The target was a type II toxin-antitoxin system death-on-curing family toxin from Actinomycetes.

Target sequence: MTPNVLIMINSVVLGGSAEIRDAGLLAAAATRPDAVLAGQDAYPTIEQKAAAVLHSVVRTRPFVRGNKATGWIACRMMLRCHRKRPSLSTAEAYDLIDELVTVDMSVAELVAAMKITDR

Starting nanobody, numbered sequentially along its chain: QLQLQESGPGLVKPSETLSLTCTVSGGSISWVLTEWGWIRQPPGKGLEWIGHIIMVLGTYYNPSLENRVTISVDTSKNQFSLKLSSVTAADTAVYYCARDDILRDSKSDLGFEYRGQGTLVTVSS

The two are predicted to dock like this:
Amino acid sequence: MTPNVLIMINSVVLGGSAEIRDAGLLAAAATRPDAVLAGQDAYPTIEQKAAAVLHSVVRTRPFVRGNKATGWIACRMMLRCHRKRPSLSTAEAYDLIDELVTVDMSVAELVAAMKITDR
Amino acid sequence: QLQLQESGPGLVKPSETLSLTCTVSGGSISWVLTEWGWIRQPPGKGLEWIGHIIMVLGTYYNPSLENRVTISVDTSKNQFSLKLSSVTAADTAVYYCARDDILRDSKSDLGFEYRGQGTLVTVSS
């Protein structure tokens, strides 16, 4: 995932130019999936990598608006690359994203809540 | 109206490379929320996903084929291509290029319901 991809998604979400609030938070969100600690991937699975991007975009809000939708679309795009998807209805997805905003949910808890399956 | 059309040789010799091109008309190949893919159907068998591209993220292949497959894009011609190396008789199939929307929840496990007409490729001496 790159900052340019998140910018493109936000532009689509807004139906116009992307609205970056904090370029540093944007870069941090985009690179989080590739984080390495002590020579090991912090997020070794695609499920964890996709959830890490969603988690950062929703909680750190790198955009002025459309952070929830941008984060969700980015997560789904990353999963689609590996023929995977969240097993959530539209209503369940909204509830999960709202919970992510208000509760101290870990990346691991977010992965579990998405109920990710093969396509 | 968006259209996809496969082109390429219908006969390929064993051990050679199968090469196909998909020409997209009526829409841009560069749209960020679209995946472009190759699927095939061997005679008397079900559809098999070969691989796909999401333009902003890259190419992704069926693990059973990944050592032999390359998908590439020519944005100037609005085309994407398949190369499958070292073919055998098992690679004889109808090959389809296809489009999918990243946000669409398909009830089909395969997805890629929007396809070209298909082209038969026979691997034979």
């Amino acid at each position: 995932m790159t900052p340019n991809v998140l910018i493109m998604i936000n532009s689509v979400v807004l139906g116009g130019s992307a609205e970056i609030r904090d370029a540093g938070l944007l870069a941090a969100a985009a690179t989080r999936p590739d984080a390495v600690l002590a020579g090991q991937d912090a997020y070794p699975t695609i499920e964890q990598k996709a959830a890490a991007v969603l988690h950062s975009v929703v909680r750190t809000r790198p955009f002025v608006r459309g952070n929830k939708a941008t984060g969700w679309i980015a997560c789904r795009m990353m999963l689609r690359c590996h023929r995977k998807r969240p097993s959530l209805s539209t209503a369940e997805a909204y509830d999960l994203i709202d919970e992510l905003v208000t509760v101290d949910m870990s990346v691991a808890e977010l992965v579990a809540a998405m109920k990710i399956t093969d396509r | 109206q968006l259209q996809l059309q496969e082109s390429g040789p219908g006969l390929v010799k064993p051990s050679e490379t199968l090469s196909l091109t998909c020409t997209v008309s009526g829409g841009s190949i560069s749209w960020v929320l679209t995946e472009w893919g190759w699927i095939r159907q061997p005679p008397g068998k079900g559809l098999e996903w070969i691989g796909h591209i999401i333009m902003v993220l890259g190419t992704y292949y069926n693990p059973s084929l990944e050592n032999r497959v390359t998908i590439s894009v020519d944005t100037s011609k609005n085309q994407f291509s398949l190369k499958l190396s070292s073919v055998t008789a098992a690679d004889t199939a109808v090959y389809y290029c296809a489009r999918d929307d990243i946000l669409r929840d398909s009830k089909s496990d395969l997805g890629f319901e929007y396809r070209g007409q298909g082209t038969l490729v026979t691997v034979s001496s």

All structures and binding effects described here were predicted by computation, and none was measured.

The first step put methionine in place of Ile54, a CDR2 residue of the binder that rested against the target's Cys81. Predicted binding was weaker, and the starting design remained the incumbent, the best design so far. The variant could not be placed reliably on the target. A compact, branched side chain may have fitted this site better than a long, flexible one.

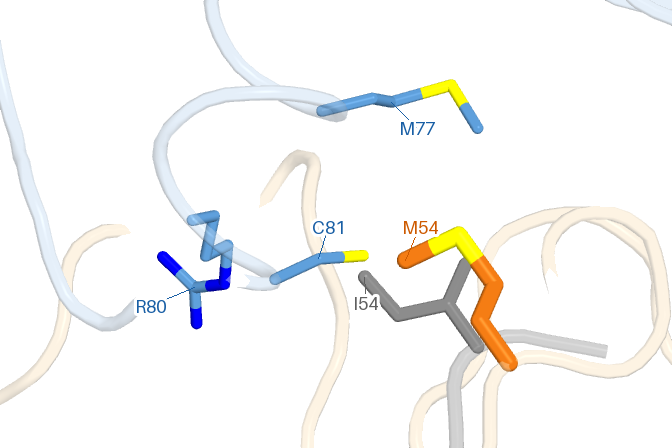
Methionine (orange) in place of Ile54 (gray), with target residues Met77, Arg80 and Cys81 in blue. Only one of the repeated predictions is pictured each time, with dashes for its possible hydrogen bonds; only those that persist from model to model count as bonds in the text.

The second step combined leucine in place of Val32 with threonine in place of His52. The valine touched the target's Met8, while the histidine hydrogen-bonded to the backbone of target Arg80 and lay against Cys81 and Arg83. By the model, this variant was less likely to bind, and it was dropped. No dependable pose emerged, and either mutation could have been responsible.

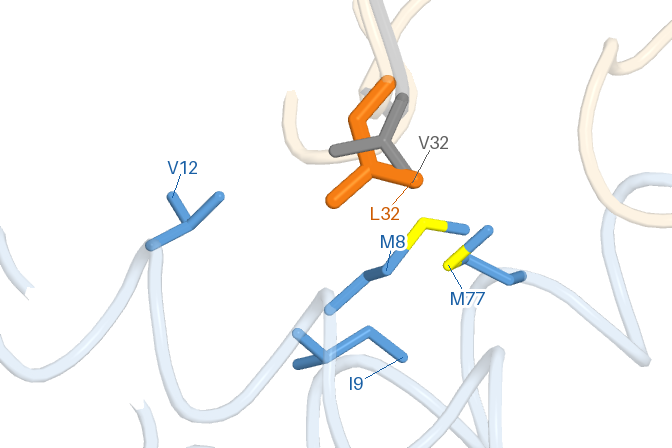
Leucine in place of Val32, with target residues Met8, Ile9, Val12 and Met77.

Next came asparagine in place of Tyr60 and tyrosine in place of Phe112. Tyr60 leaned on the target's Cys81 and His82, whereas Phe112 only grazed its Arg83. The modelled interface improved, and both mutations entered the incumbent. Asn60 hydrogen-bonded to the backbone of Cys81 and packed against Arg83, while Tyr112 made no lasting contact. Elsewhere, packing on target Met77 and Arg80 increased, although a salt bridge to Arg76 and a hydrogen bond to Arg83 disappeared. The asparagine's hydrogen bond plausibly helped, but this step did not separate the mutations.

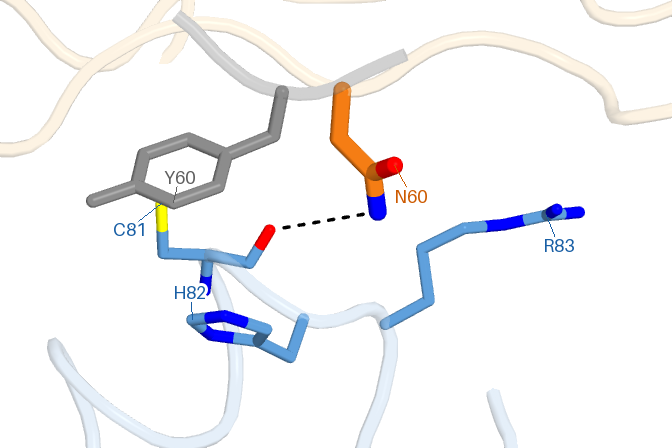
Asparagine in place of Tyr60, with target residues Cys81, His82 and Arg83.

In CDR3, glutamate was tried in place of Ile102, which packed against the target's Met77 and Arg80 and hydrogen-bonded to that arginine through its own backbone. Predicted binding was sharply reduced, so isoleucine stayed. The model found no convincing complex. Despite the nearby positive charge, a carboxylate probably paid too much for shedding water beside the nonpolar methionine.

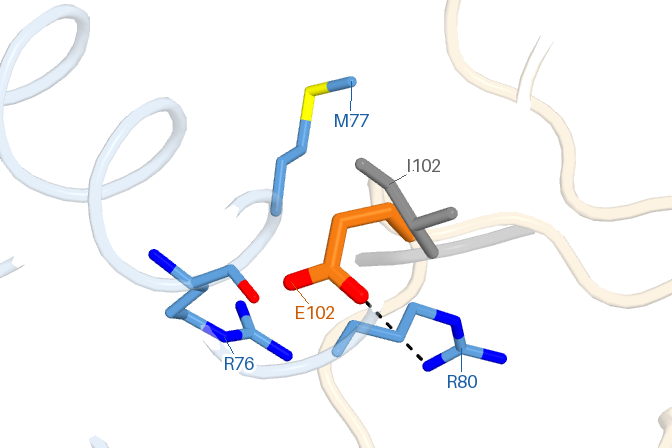
Glutamate in place of Ile102, with target residues Arg76, Met77 and Arg80.

The fifth step placed aspartate in place of Gly111, a CDR3 residue without a stable target contact. Predicted binding was stronger, and the variant became the incumbent. Asp111 only brushed the target's Arg119, while the backbone of binder Arg104 gained a hydrogen bond to target Arg76. The added negative charge may have suited this arginine-rich surface, or removing a glycine may have steadied the loop.

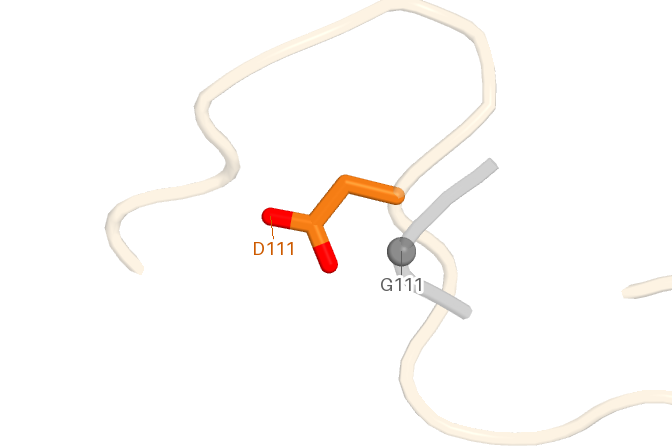
Aspartate in place of Gly111, with no target residue close enough to be drawn.

Valine in place of Leu33 shortened a CDR1 side chain that touched the target's Val12 and Met77. Predicted binding was essentially unchanged, and the incumbent was retained. Val33 still reached Val12 but lost Met77. Added packing elsewhere and a salt bridge from binder Asp109 to target Arg119 may have offset that loss.

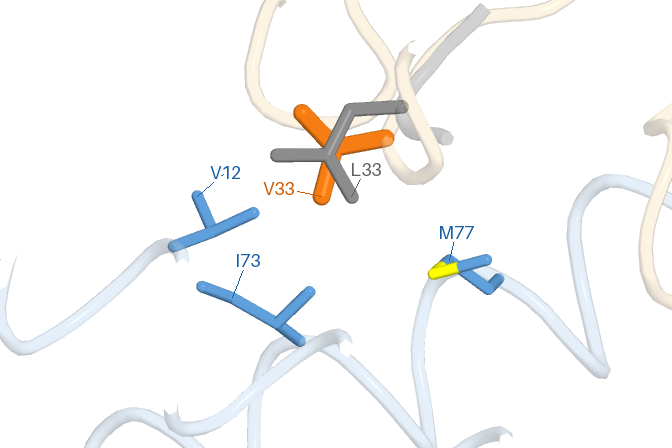
Valine in place of Leu33, with target residues Val12, Ile73 and Met77.

The seventh step tested aspartate in place of Ile54, which by then lay against both Arg80 and Cys81 of the target. The modelled interface deteriorated greatly, and the mutation was discarded. There was no trustworthy pose to inspect, but the likely cost was exchanging nonpolar packing for a partly buried charge.

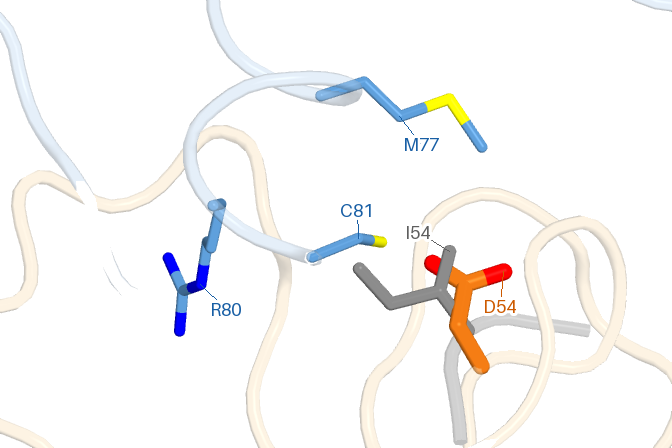
Aspartate in place of Ile54, with target residues Met77, Arg80 and Cys81.

Serine in place of Glu35 was then paired with tyrosine in place of Ile102. The glutamate formed salt bridges with the target's Arg80 and Arg119, and the isoleucine touched Met77 while its backbone bonded to Arg80. The model rated the pair far less likely to bind, and neither mutation was kept. The binding geometry was unresolved. Lost charge pairing, crowding by the aromatic ring, or both could have been the cause.

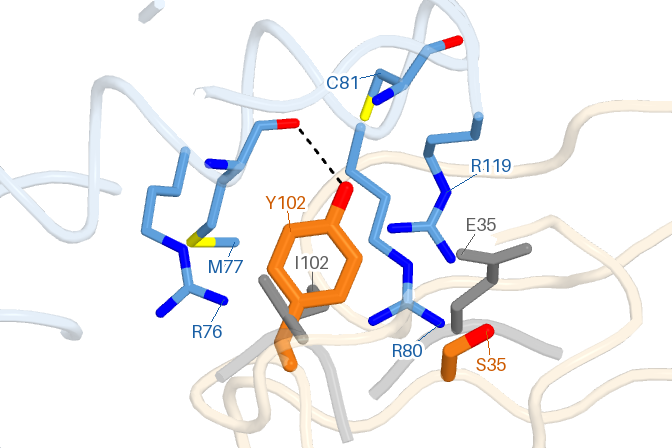
Tyrosine in place of Ile102 and serine in place of Glu35, with target residues Arg76, Met77, Arg80, Cys81 and Arg119.

The ninth step introduced glycine in place of Leu57 and alanine in place of Lys107. The leucine covered the target's Met77 and Cys81, and the lysine skimmed its Arg85 and Arg119. Predicted binding stayed about level, leaving the incumbent in place. Gly57 scarcely reached Cys81, and Ala107 scarcely reached Arg85. Binder His52 lost its hold on Cys81 and Glu35 its bridge to Arg119, but binder Leu103 gained packing on target Val12 and Asp105 a bridge to target Arg76. These shifts may have cancelled out.

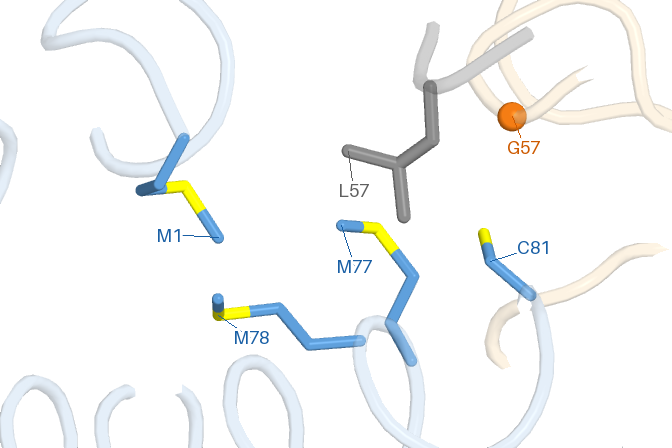
Glycine in place of Leu57, with target residues Met1, Met77, Met78 and Cys81.

Aspartate was next tried in place of Gly58, a CDR2 residue in marginal contact with the target's Cys81. Predicted binding was much weaker, and glycine was retained. No reliable complex was obtained, and so faint an original contact did not explain the loss. The loop may have needed a backbone shape that glycine adopts most easily.

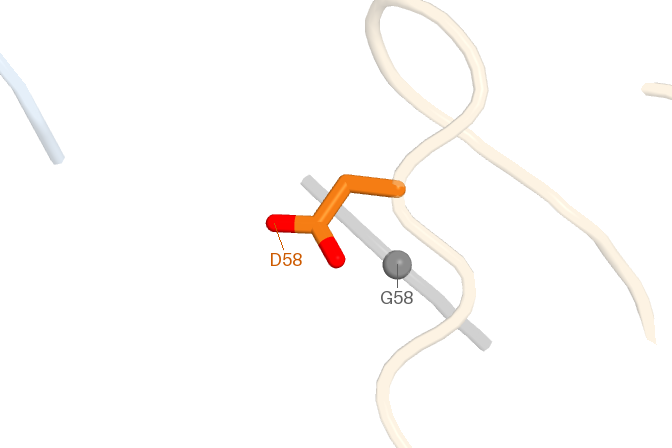
Aspartate in place of Gly58, laid onto the earlier design's pose, with no target residue close enough to be drawn.

The eleventh step brought glutamine in place of Leu33 and alanine in place of Ser106. The leucine sat against the target's Val12 and Met77, and the serine hydrogen-bonded to its Arg119. The modelled interface deteriorated, so the incumbent stood. Gln33 touched target Ile73 instead, Ala106 lacked the hydrogen bond, and the backbone bonds from CDR3 to target Arg76 were rearranged. Either a polar amide on a hydrophobic patch or the missing hydroxyl could have accounted for the result.

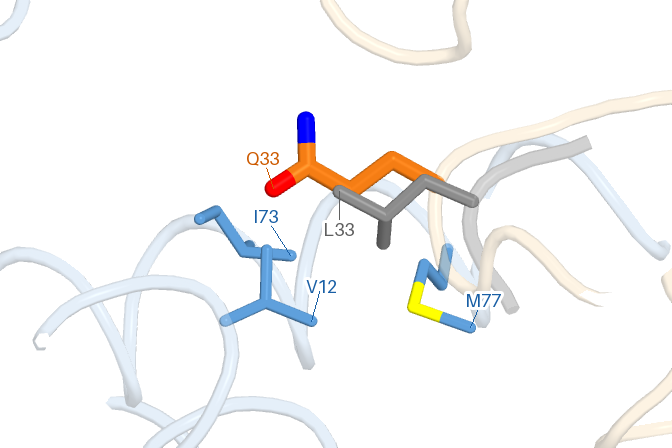
Glutamine in place of Leu33, with target residues Val12, Ile73 and Met77.

Glutamate in place of Ile54 again changed the side chain lying on the target's Arg80 and Cys81. Predicted binding was greatly reduced, and the variant was set aside. It too lacked a credible pose. With methionine, aspartate and glutamate all ranked below isoleucine, both shape and hydrophobicity appeared to matter here, and negative charge seemed the most costly.

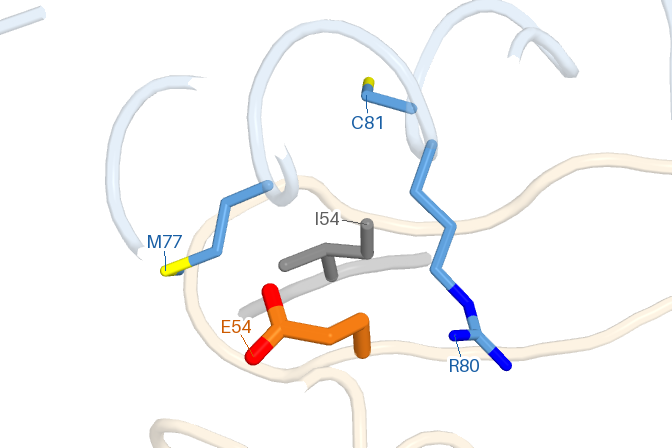
Glutamate in place of Ile54, with target residues Met77, Arg80 and Cys81.

The thirteenth step put isoleucine in place of Val32, whose partner on the target was Met8. This variant was more likely to bind, by the model, and took over as the incumbent. Ile32 kept Met8 and also reached Ile9 and Val12 on the same helix. The extra carbon probably covered more of this hydrophobic surface while preserving valine's branching near the backbone.

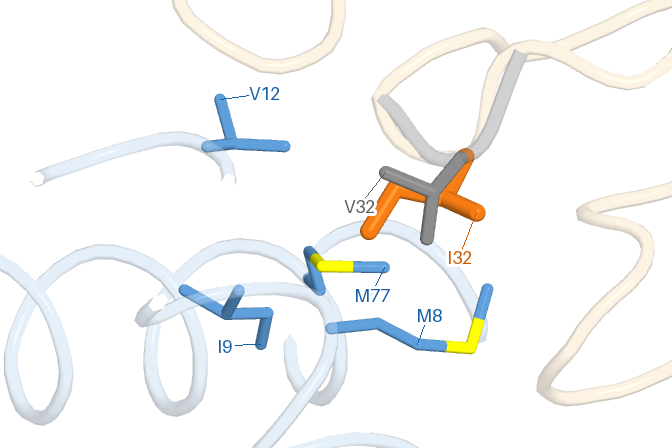
Isoleucine in place of Val32, with target residues Met8, Ile9, Val12 and Met77.

Isoleucine in place of Met55 altered a CDR2 residue that had no persistent contact with the target. Predicted binding was improved, and the mutation was carried forward. Ile55 made no such contact either, so the contacts offered no explanation. An indirect effect on loop shape was possible.

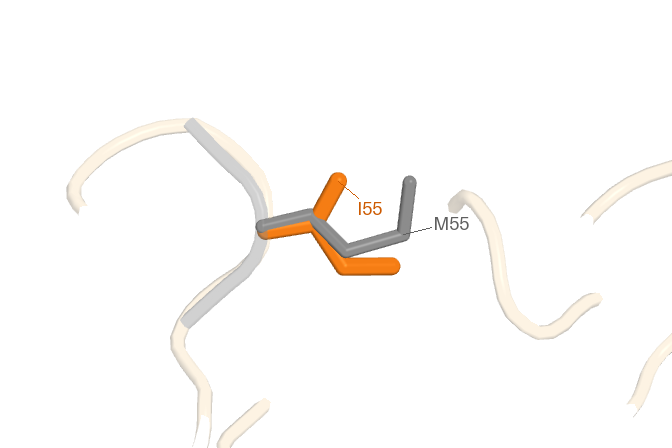
Isoleucine in place of Met55, with no target residue close enough to be drawn.

The fifteenth step restored tyrosine in place of Asn60, which hydrogen-bonded to the backbone of target Cys81 and touched Arg83. Predicted binding was weaker, so asparagine remained. The tyrosine spread across the target's Cys81, His82 and Arg83 but did not make the hydrogen bond. Because this mutation was tested alone, it showed that the model preferred asparagine here, probably because a well-placed polar bond outweighed broader packing.

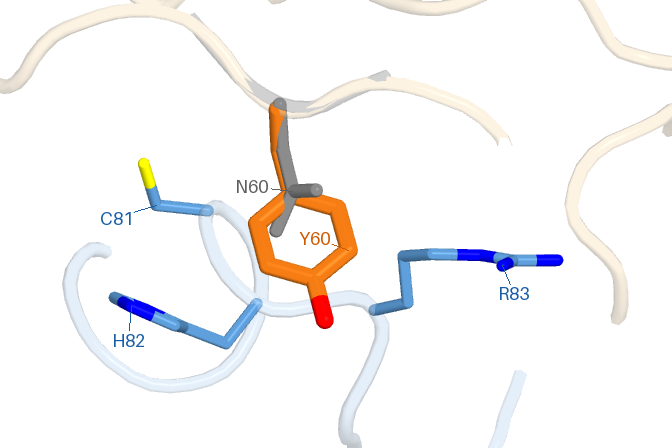
Tyrosine in place of Asn60, with target residues Cys81, His82 and Arg83.

Glutamine was then tested in place of Asp100, a CDR3 residue salt-bridged to the target's Arg80. The modelled interface deteriorated severely, and aspartate was kept. Gln100 made only glancing contact with Arg80, and the backbone of binder Ile102 lost a hydrogen bond to target Arg76. A neutral amide cannot reproduce an ion pair, and this one likely helped anchor the loop.

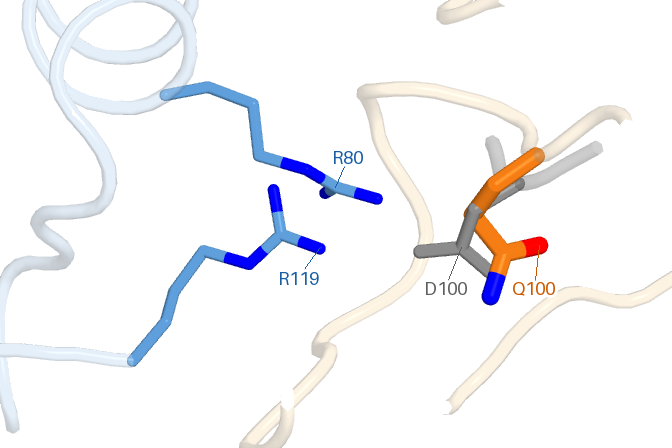
Glutamine in place of Asp100, with target residues Arg80 and Arg119.

The seventeenth step used asparagine in place of Lys107, whose positive charge lay close to that of the target's Arg85. Predicted binding was reduced, and the incumbent held. Asn107 hydrogen-bonded to Arg85, yet binder Ile32 lost target Ile9 and Val12, and Ile102 lost its backbone bond to target Arg76. The local chemistry did not explain the outcome, though the losses elsewhere may have outweighed any relief of repulsion.

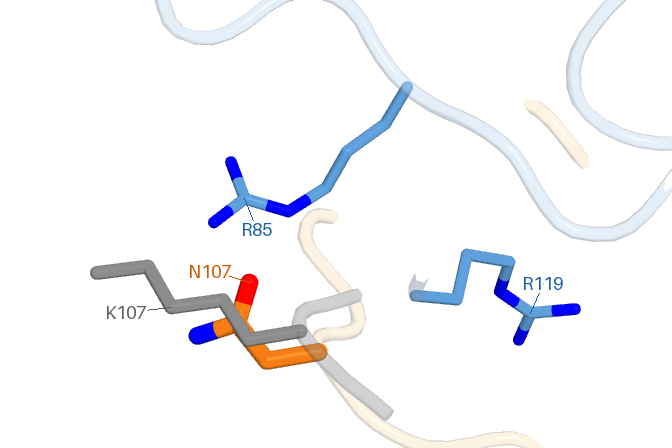
Asparagine in place of Lys107, with target residues Arg85 and Arg119.

In CDR1, phenylalanine in place of Trp31 was combined with tyrosine in place of Thr34. The tryptophan rested on the target's Val12, and the threonine had no regular partner on the target. Predicted binding was stronger, making this variant the incumbent. Phe31 kept the Val12 contact and Tyr34 formed no stable one, while binder Leu103 and Lys107 gained packing on target Arg76 and Arg85, respectively. The loops may have settled differently, but neither mutation could be credited alone.

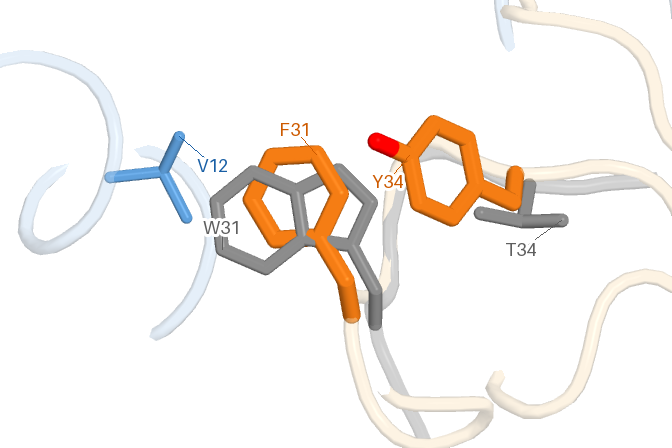
Phenylalanine in place of Trp31 and tyrosine in place of Thr34, with target residue Val12.

That variant was the best overall, with a confidently modelled interface and far stronger predicted binding than the start. It differed from the starting nanobody by carrying Phe31, Ile32, Tyr34, Ile55, Asn60, Asp111 and Tyr112.

Final sequence: QLQLQESGPGLVKPSETLSLTCTVSGGSISFILYEWGWIRQPPGKGLEWIGHIIIVLGTNYNPSLENRVTISVDTSKNQFSLKLSSVTAADTAVYYCARDDILRDSKSDLDYEYRGQGTLVTVSS

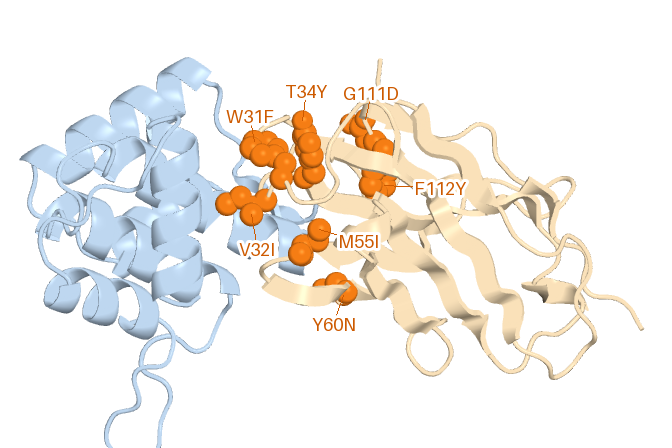
The whole final complex, with the target in pale blue, the binder in pale orange and the side chains that differ from the start as orange spheres.

Taken together, the predictions favored a binder that covered the target's hydrophobic helical surface and paired acids with the neighboring arginines. On the nonpolar side, the best design set an aromatic ring at binder position 31 against target Val12, isoleucine at 32 across Met8, Ile9 and Val12, and an aliphatic residue at 33 near Met77. Isoleucine was preferred at binder positions 54 and 102, around target Met77, Arg80 and Cys81.

On the polar side, the predictions favored aspartate at binder position 100 against target Arg80, and asparagine at 60 to bond with the backbone of target Cys81. Binder Glu35, His52 and Ser106 also supplied polar contacts, although each was changed only alongside another residue. The CDR3 backbone bonded to target Arg76 and Arg80, and isoleucine at 55 and aspartate at 111 helped the binder in the model despite little or no direct contact.

The predictions most clearly disfavored acids at binder positions 54, 58 and 102, and a neutral amide at 100. Nearness to an arginine was therefore not enough to justify a negative charge: acids were favored where they formed salt bridges or sat at the rim, while the packed center called for branched hydrophobic side chains.